# Substitutions in a minibinder against a B box-type domain-containing protein

The target is a B box-type domain-containing protein from Petrosaviidae, or possibly one domain of it.

Target sequence: MGSSGEMPIWLENLLSEKFFVPCSQHEGVKKNEKNILCLDCCFGFCPHCIHPHRSHRLLQIRRYVYHDVVRVEDLEKLIDMCLIQSYTTNSAKVAFLNPRTQSRPFRGSGNGCRSCDRPLQEGFLYCSVSCKVTTLHVEDEW

Starting binder sequence: QLTIDEFLRANARYVKRLLSKMPYGADDDYSAEERRGIEAEFEAFMQRLAQATGVQADEAAPEEILDWVLNN

Predicted complex (target, then binder):
């Protein structure tokens, strides 16, 4: 029986793409940073590049305190977001795309992210989308 | 001199309100001036934390503040 753990290309690119870097086609233009992923074309672009993709499925990336996040309500239409710790902002719940590498020593619960050991609130297993996807992919491979 | 946890607990409402104005990016409704104002307010808070705790402001403070708010 083959593994069912192949990750969709758009998800792989979501987690590996560098967002909030200048678009090479719009250097010197205001708001030229890549912050949109086209789910159909599987690559990121800046707001000035949106017109060819206006009928495609798009995912907005946001930057939260120096780290990339997505709104949970947007991504949960596409993948299972359960057990990923989220943060409630004034506009929506967001989840971090990738693990944050700096943390102070653990000081409360014994609950750590199953992939990277970052301390989490009780009831969660993953600190980020990447940690959940990576952990489930490994476990599915037996 | 306070620990980071003591300082953040004493300022919990303020820091949570400050972070709730984020995230911002290309699609938020803030003007460039409003964004700079939010950034300046956050930088000033980091300087207050550094002063109160002895932690260098640019070394770990953004991550520490974010982690604290997420866990409290």
């Amino acid at each position: 029986m083959g593994s069912s753990g192949e990750m969709p290309i758009w998800l792989e690119n979501l987690l590996s793409e560098k967002f909030f870097v200048p678009c090479s086609q719009h250097e010197g233009v205001k708001k030229n940073e890549k912050n949109i992923l086209c789910l159909d074309c599987c690559f990121g672009f800046c707001p000035h590049c949106i017109h060819p993709h206006r009928s495609h499925r798009l995912l907005q990336i946001r930057r939260y305190v120096y780290h990339d996040v997505v709104r949970v309500e947007d991504l949960e239409k596409l993948i299972d977001m359960c057990l990923i710790q989220s943060y409630t902002t004034n506009s929506a719940k967001v989840a971090f795309l990738n693990p944050r590498t700096q943390s102070r020593p653990f000081r409360g619960s014994g609950n750590g992210c199953r992939s990277c050991d970052r301390p989490l609130q009780e009831g969660f297993l993953y600190c980020s989308v990447s940690c959940k996807v990576t952990t489930l992919h490994v476990e599915d491979e037996w | 001199q306070l620990t980071i946890d003591e300082f953040l607990r004493a300022n919990a409402r303020y820091v949570k309100r400050l972070l709730s104005k984020m995230p911002y990016g290309a699609d938020d409704d803030y003007s460039a001036e409003e964004r700079r104002g939010i950034e300046a307010e956050f930088e000033a808070f980091m300087q207050r934390l550094a002063q109160a705790t002895g932690v260098q402001a640019d070394e770990a403070a953004p991550e520490e503040i974010l982690d604290w708010v997420l866990n409290n």

All structures and binding effects here come from computation, not from experiment.

## The helices and the first loop

Variant 1 is L19F+D67S. Binder Leu19 makes a backbone hydrogen bond with target Tyr64, and binder Asp67 forms salt bridges with target Arg100 and Arg118. Is predicted binding tighter, looser or the same?

Result: Looser, so the starting design remains the baseline. The binder cannot be placed reliably. Losing the charge at 67 may matter, but either substitution could be responsible.

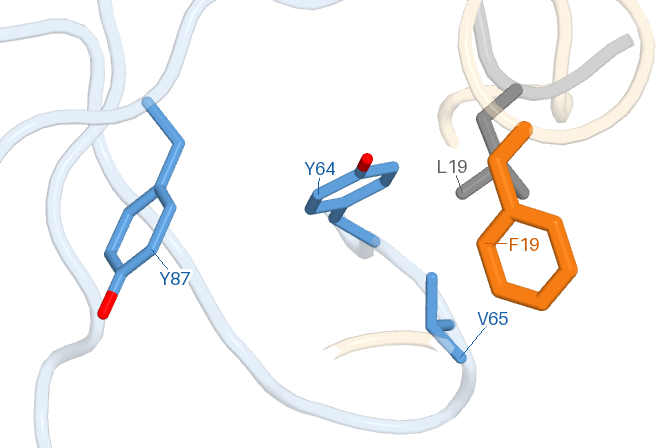
L19F beside target Tyr64, Val65 and Tyr87, with the old side chain gray, the new one orange and target residues blue. Here and below, any dashes link polar atoms that lie close in one sampled model; the text counts only contacts that most of the models share.

Variant 2 is D5E, in helix 1, where Asp5 has no stable contact with the target. Do we lose predicted affinity?

Result: No, it is kept, and the baseline stays. Glu5 also finds no partner, and probably matters little because it preserves the charge.

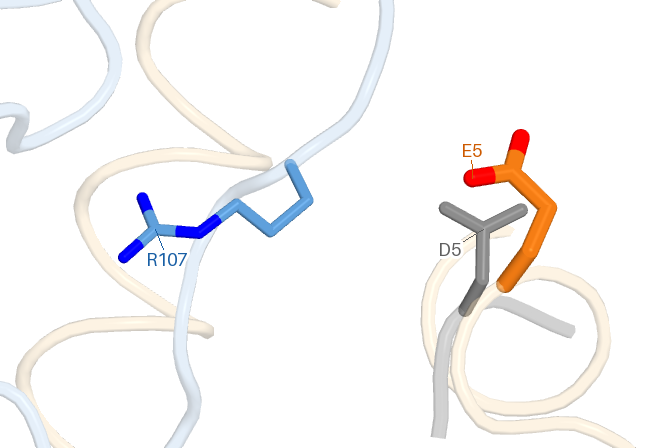
D5E with target Arg107.

Variant 3 is D28T+L49F. Neither Asp28 in the binder's loop nor Leu49 in helix 2 holds on to the target. Keep, cut or indifferent?

Result: Indifferent; modelled binding is flat, and neither is carried forward. Binder Thr28 only grazes target Lys31 and Phe49 makes no lasting contact, so both seem to add little.

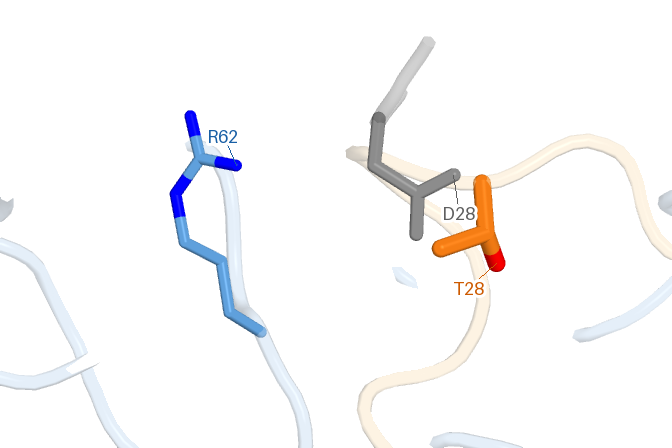
D28T with target Arg62.

Variant 4 is D5R+E43M. Binder Asp5 lacks a regular partner, while Glu43 in helix 2 brushes target Tyr66. What is the verdict: tighter, looser or the same?

Result: Looser in the prediction, with no dependable pose. Removing two acids and adding an arginine may suit this arginine-rich site poorly, though the two substitutions cannot be separated.

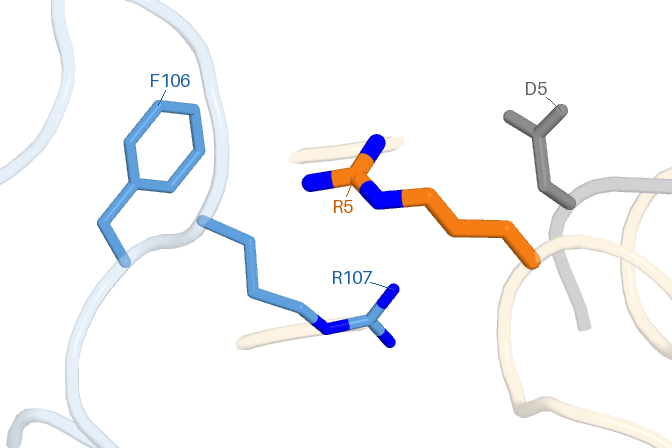
D5R with target Phe106 and Arg107.

## Helix 3 and the loop before it

Variant 5 is P62N. Binder Pro62 rests against target Tyr66. If we make this substitution, does affinity fall?

Result: No, computed affinity holds, and the baseline is unchanged. Asn62 only skims the ring, while binder Tyr24 gains a backbone hydrogen bond with target Arg63, which may compensate.

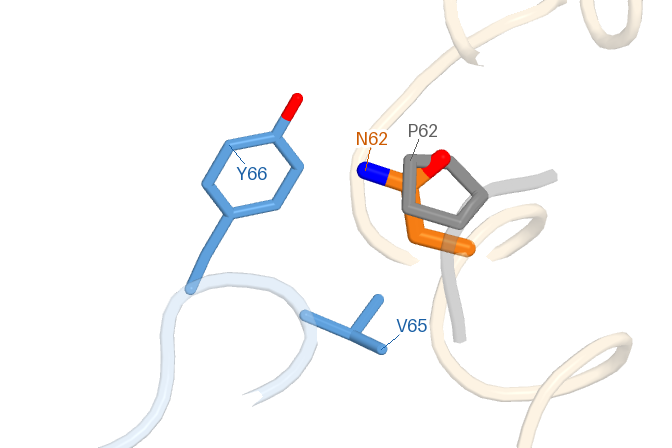
P62N with target Val65 and Tyr66.

Variant 6 is E64R+V69L. Binder Glu64 lies against target Arg104 and forms a salt bridge with it; binder Val69 has no stable contact. What is the call: keep, cut or indifferent?

Result: Cut; predicted binding worsens, and no reliable pose emerges. An arginine facing target Arg104 would plausibly turn attraction into repulsion, although V69L may contribute.

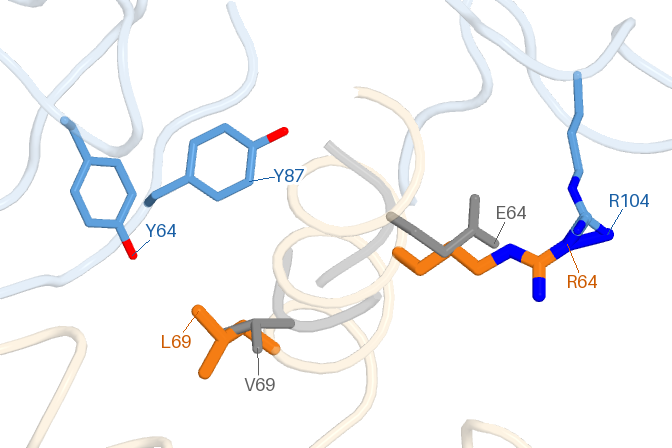
E64R+V69L with target Tyr64, Tyr87 and Arg104.

Variant 7 is E59S. Binder Glu59 sits in the loop before helix 3, without a steady target partner. Tighter, looser or the same?

Result: Tighter, as modelled, and E59S joins the baseline. Ser59 has no partner either. Binder Ser20 gains a backbone hydrogen bond with target Thr89 and binder Leu70 loses one with target Gln121, an exchange that does not clearly explain the gain.

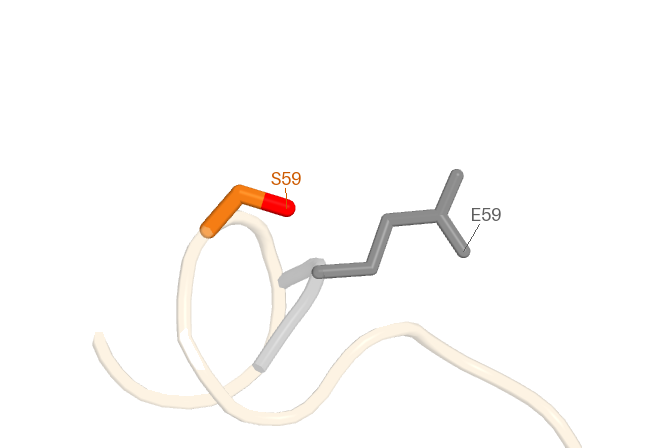
E59S, with no target residue near enough to draw.

Variant 8 is E64W. In the baseline, binder Glu64 nestles against target Ser103 and Arg104, with a hydrogen bond to the first and a salt bridge to the second. Do we lose affinity?

Result: Yes, predicted affinity falls sharply, and the binder's placement becomes uncertain. This single substitution shows that the position matters, probably because bulky, neutral tryptophan cannot replace a carboxylate beside arginine.

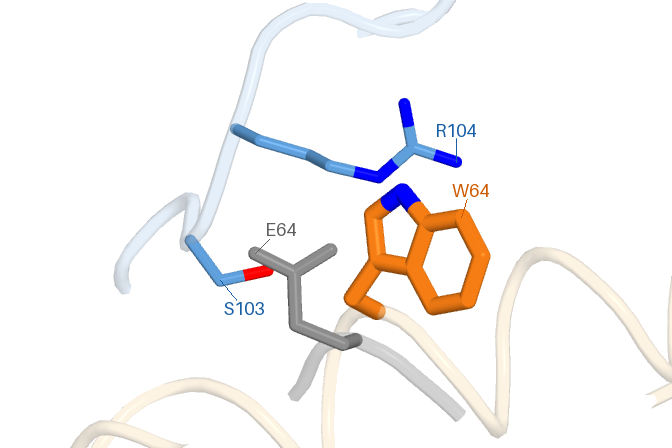
E64W with target Ser103 and Arg104.

## The first loop and the helix ends

Variant 9 is D28S. Binder Asp28 still makes no persistent target contact. Should we keep it, cut it or call the substitution indifferent?

Result: Cut D28S; computed binding worsens. Ser28 brushes target Lys31, and among other rearrangements binder Leu19 and Ser20 lose backbone hydrogen bonds to the target. Lost charge alone is a doubtful explanation, since threonine is tolerated here in variant 3, albeit alongside L49F and on the earlier baseline.

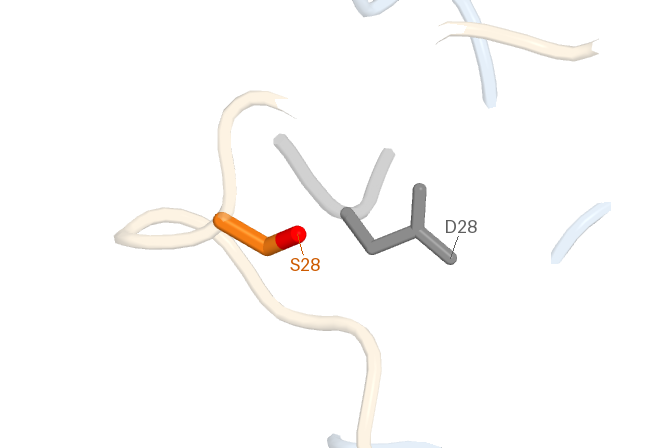
D28S, with the old binder laid onto the new pose and no target residue near enough to draw.

Variant 10 is K21N+L70Q. Lys21 in binder helix 1 lightly touches target Thr89 and Asn90, and Leu70 in helix 3 leans on target Tyr87. Is binding tighter, looser or the same?

Result: About the same in the prediction, so neither is adopted. Asn21 keeps the light contacts, and Gln70 lies against target Gln85 and Tyr87. That wider contact may offset the lost salt bridge between binder Asp67 and target Arg100.

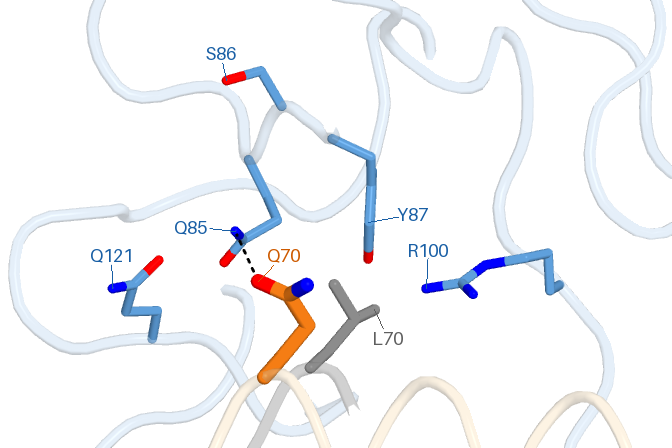
L70Q with target Gln85, Ser86, Tyr87, Arg100 and Gln121.

Variant 11 is L70D, replacing the same binder leucine against target Tyr87. Does this cost affinity?

Result: Yes, modelled affinity drops. Asp70 still meets Tyr87 and makes a backbone hydrogen bond with target Gln121, but binder Glu64 and Asp67 lose their salt bridges to target Arg104 and Arg100. Since neutral glutamine is tolerated, the extra charge may be unsettling an already acidic helix.

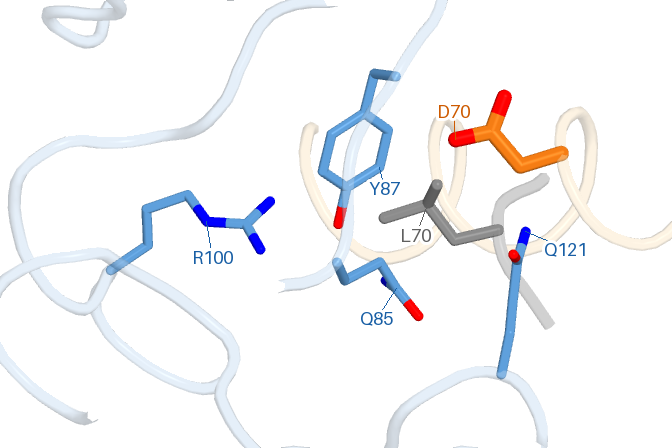
L70D with target Gln85, Tyr87, Arg100 and Gln121.

Variant 12 is P23E. Binder Pro23, just after helix 1, makes only glancing contact with target Arg63, Tyr64 and Asn90. Keep, cut or indifferent?

Result: Keep; predicted binding improves greatly, and P23E enters the baseline. Glu23 forms a salt bridge with target Arg62, lies against Tyr64 and hydrogen-bonds to Thr89 and Asn90. The pose shifts, and binder Met22 now pairs backbone to backbone with target Val65. The acid appears well matched to this basic, polar patch, and removing proline may also free the backbone to settle.

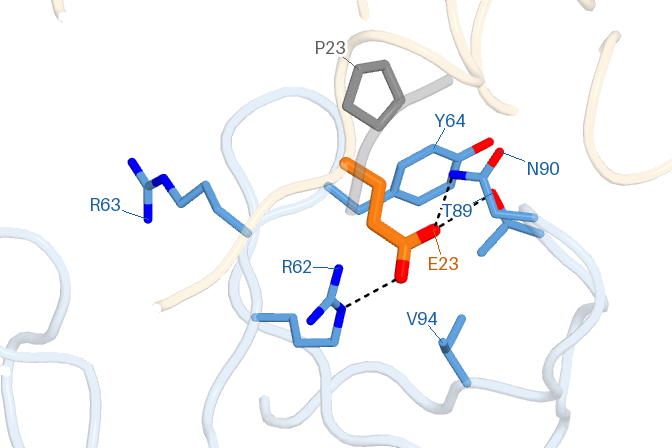
P23E with target Arg62, Arg63, Tyr64, Thr89, Asn90 and Val94.

## Helices 1 and 2

Variant 13 is A50R. Ala50 in binder helix 2 has no regular contact with the target. What is the verdict: tighter, looser or the same?

Result: The same, by computation, so the baseline stands. Arg50 does not engage the target either, which probably explains the tolerance. Binder Glu23 loses its hydrogen bond to target Thr89 at no evident cost.

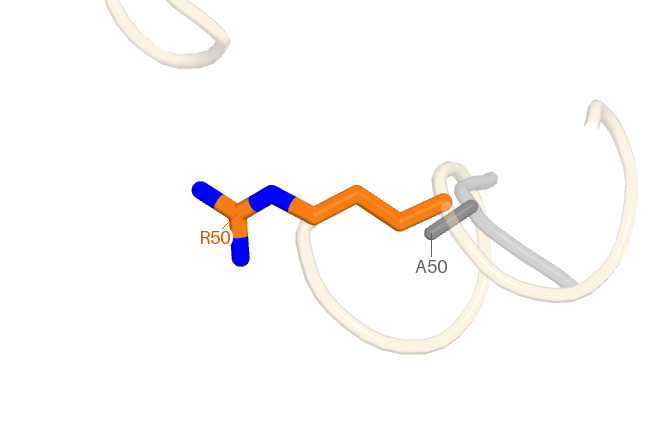
A50R, with no target residue near enough to draw.

Variant 14 is L19M+M22F, both in helix 1. Binder Leu19 presses on target Val65, while binder Met22 contacts target Val65 and Tyr66 and makes its backbone bond. Do we lose affinity?

Result: Yes, a great deal in the prediction. Both new residues retain those contacts, but binder Phe42 loses touch with target Val65. The new shapes may crowd this hydrophobic cluster, though neither substitution can be blamed alone.

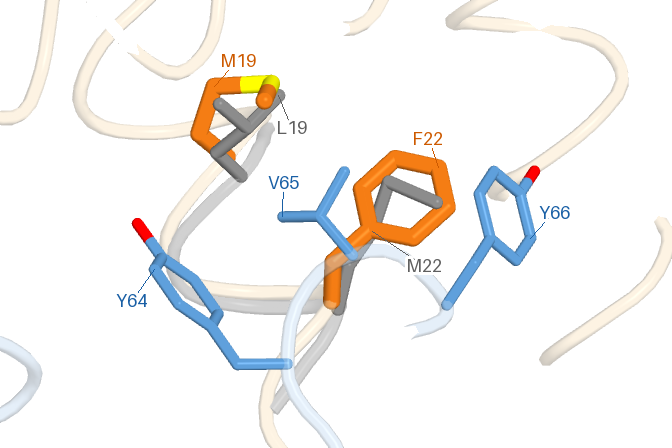
L19M+M22F with target Tyr64, Val65 and Tyr66.

## Around target Arg62 and Tyr87

Variant 15 is G25Y. Gly25 in the binder's loop sits just within reach of target Phe20, Asn35, Gln60, Ile61 and Arg62. What is the call: keep, cut or indifferent?

Result: Cut; modelled binding worsens even though Tyr25 rests against target Gln60 and Arg62. The contacts do not explain the loss; the loop may need glycine's small size or backbone freedom.

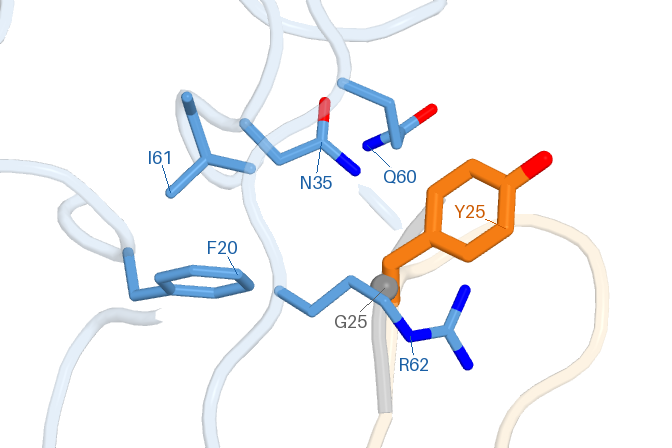
G25Y with target Phe20, Asn35, Gln60, Ile61 and Arg62.

Variant 16 is A26P+M46R. Binder Ala26 grazes target Asn35, Ile36, Pro47 and Gln60, while Met46 in helix 2 has no stable contact. Tighter, looser or the same?

Result: Tighter, as predicted, and both join the baseline. Pro26 fits against target Asn35, Ile36 and Gln60 and makes a backbone hydrogen bond with Lys31. Binder Asp27 gains a hydrogen bond to target Gln60 and a salt bridge to Arg71. Proline may hold the loop in a useful shape, but binder Arg46, despite lacking a partner, cannot be ruled out as a contributor.

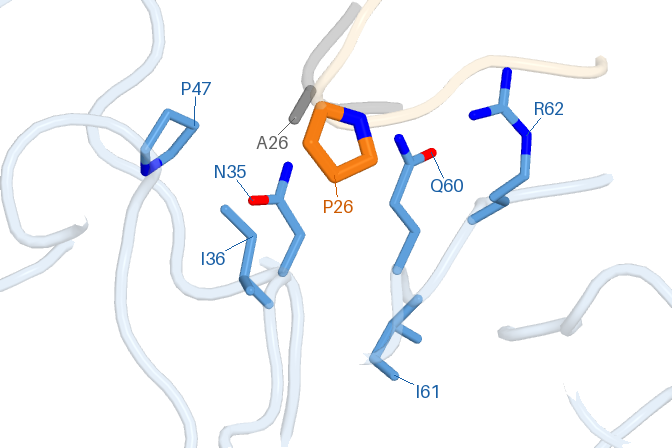
A26P with target Asn35, Ile36, Pro47, Gln60, Ile61 and Arg62.

Variant 17 is E23R. Binder Glu23 now pairs with target Arg62, lies against Tyr64 and Thr89, and hydrogen-bonds to Asn90. If we make it, do we lose affinity?

Result: Yes, computed affinity falls steeply. Arg23 only rests on target Asn90, and binder Tyr24 and Pro26 lose contacts too. A positive charge near target Arg62 probably disturbs the surrounding loop, so merely avoiding proline at 23 seems insufficient.

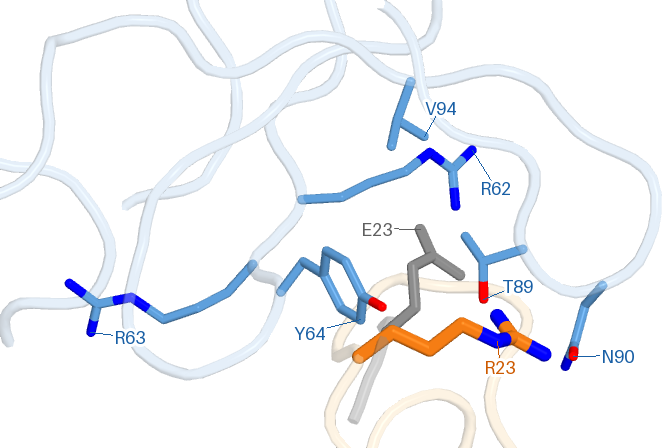
E23R with target Arg62, Arg63, Tyr64, Thr89, Asn90 and Val94.

Variant 18 is L70H. Binder Leu70 now sits against target Gln85, Tyr87 and Gln121. Keep, cut or indifferent?

Result: Indifferent; predicted binding is flat, and leucine stays. His70 contacts target Tyr87 and Thr88, hydrogen-bonds to Tyr64 and makes a backbone bond with Gln121. As with glutamine, a largely neutral polar side chain appears to be a fair trade.

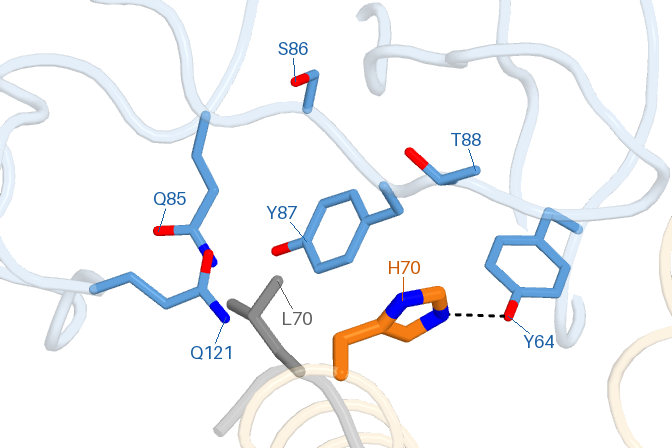
L70H with target Tyr64, Gln85, Ser86, Tyr87, Thr88 and Gln121.

## The whole interface

The best design is variant 16, carrying P23E+A26P+M46R+E59S. It is predicted to bind far better than the start, with a confidently modelled interface.

Final binder sequence: QLTIDEFLRANARYVKRLLSKMEYGPDDDYSAEERRGIEAEFEAFRQRLAQATGVQADSAAPEEILDWVLNN

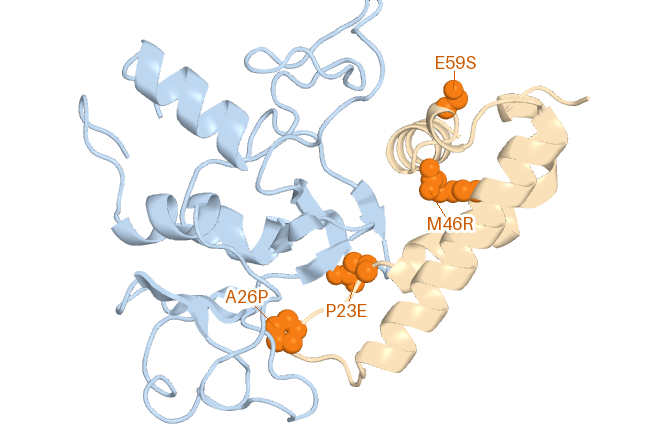
The final complex, with the target pale blue, the binder pale orange and side chains that differ from the start as orange spheres.

The predictions favor acids facing the target's arginines: binder Glu23 at target Arg62, binder Asp27 at target Arg62 and Arg71, and binder Glu64 at target Arg104. They also favor a binder loop that retains Gly25 and Asp28 and takes Pro26, tested only with Arg46, along with serine at 59.

Binder Leu19, Met22, Phe42 and Leu66 supply hydrophobic packing around target Tyr64, Val65 and Tyr66, while the backbones of binder Met22 and Tyr24 pair with target Val65 and Arg63. Binder position 70 accepts leucine, glutamine or histidine against target Tyr87. In the binder, the predictions argue against arginine at 23, replacing the acid at 64, aspartate at 70, a bulky ring at 25, and the combination L19M+M22F.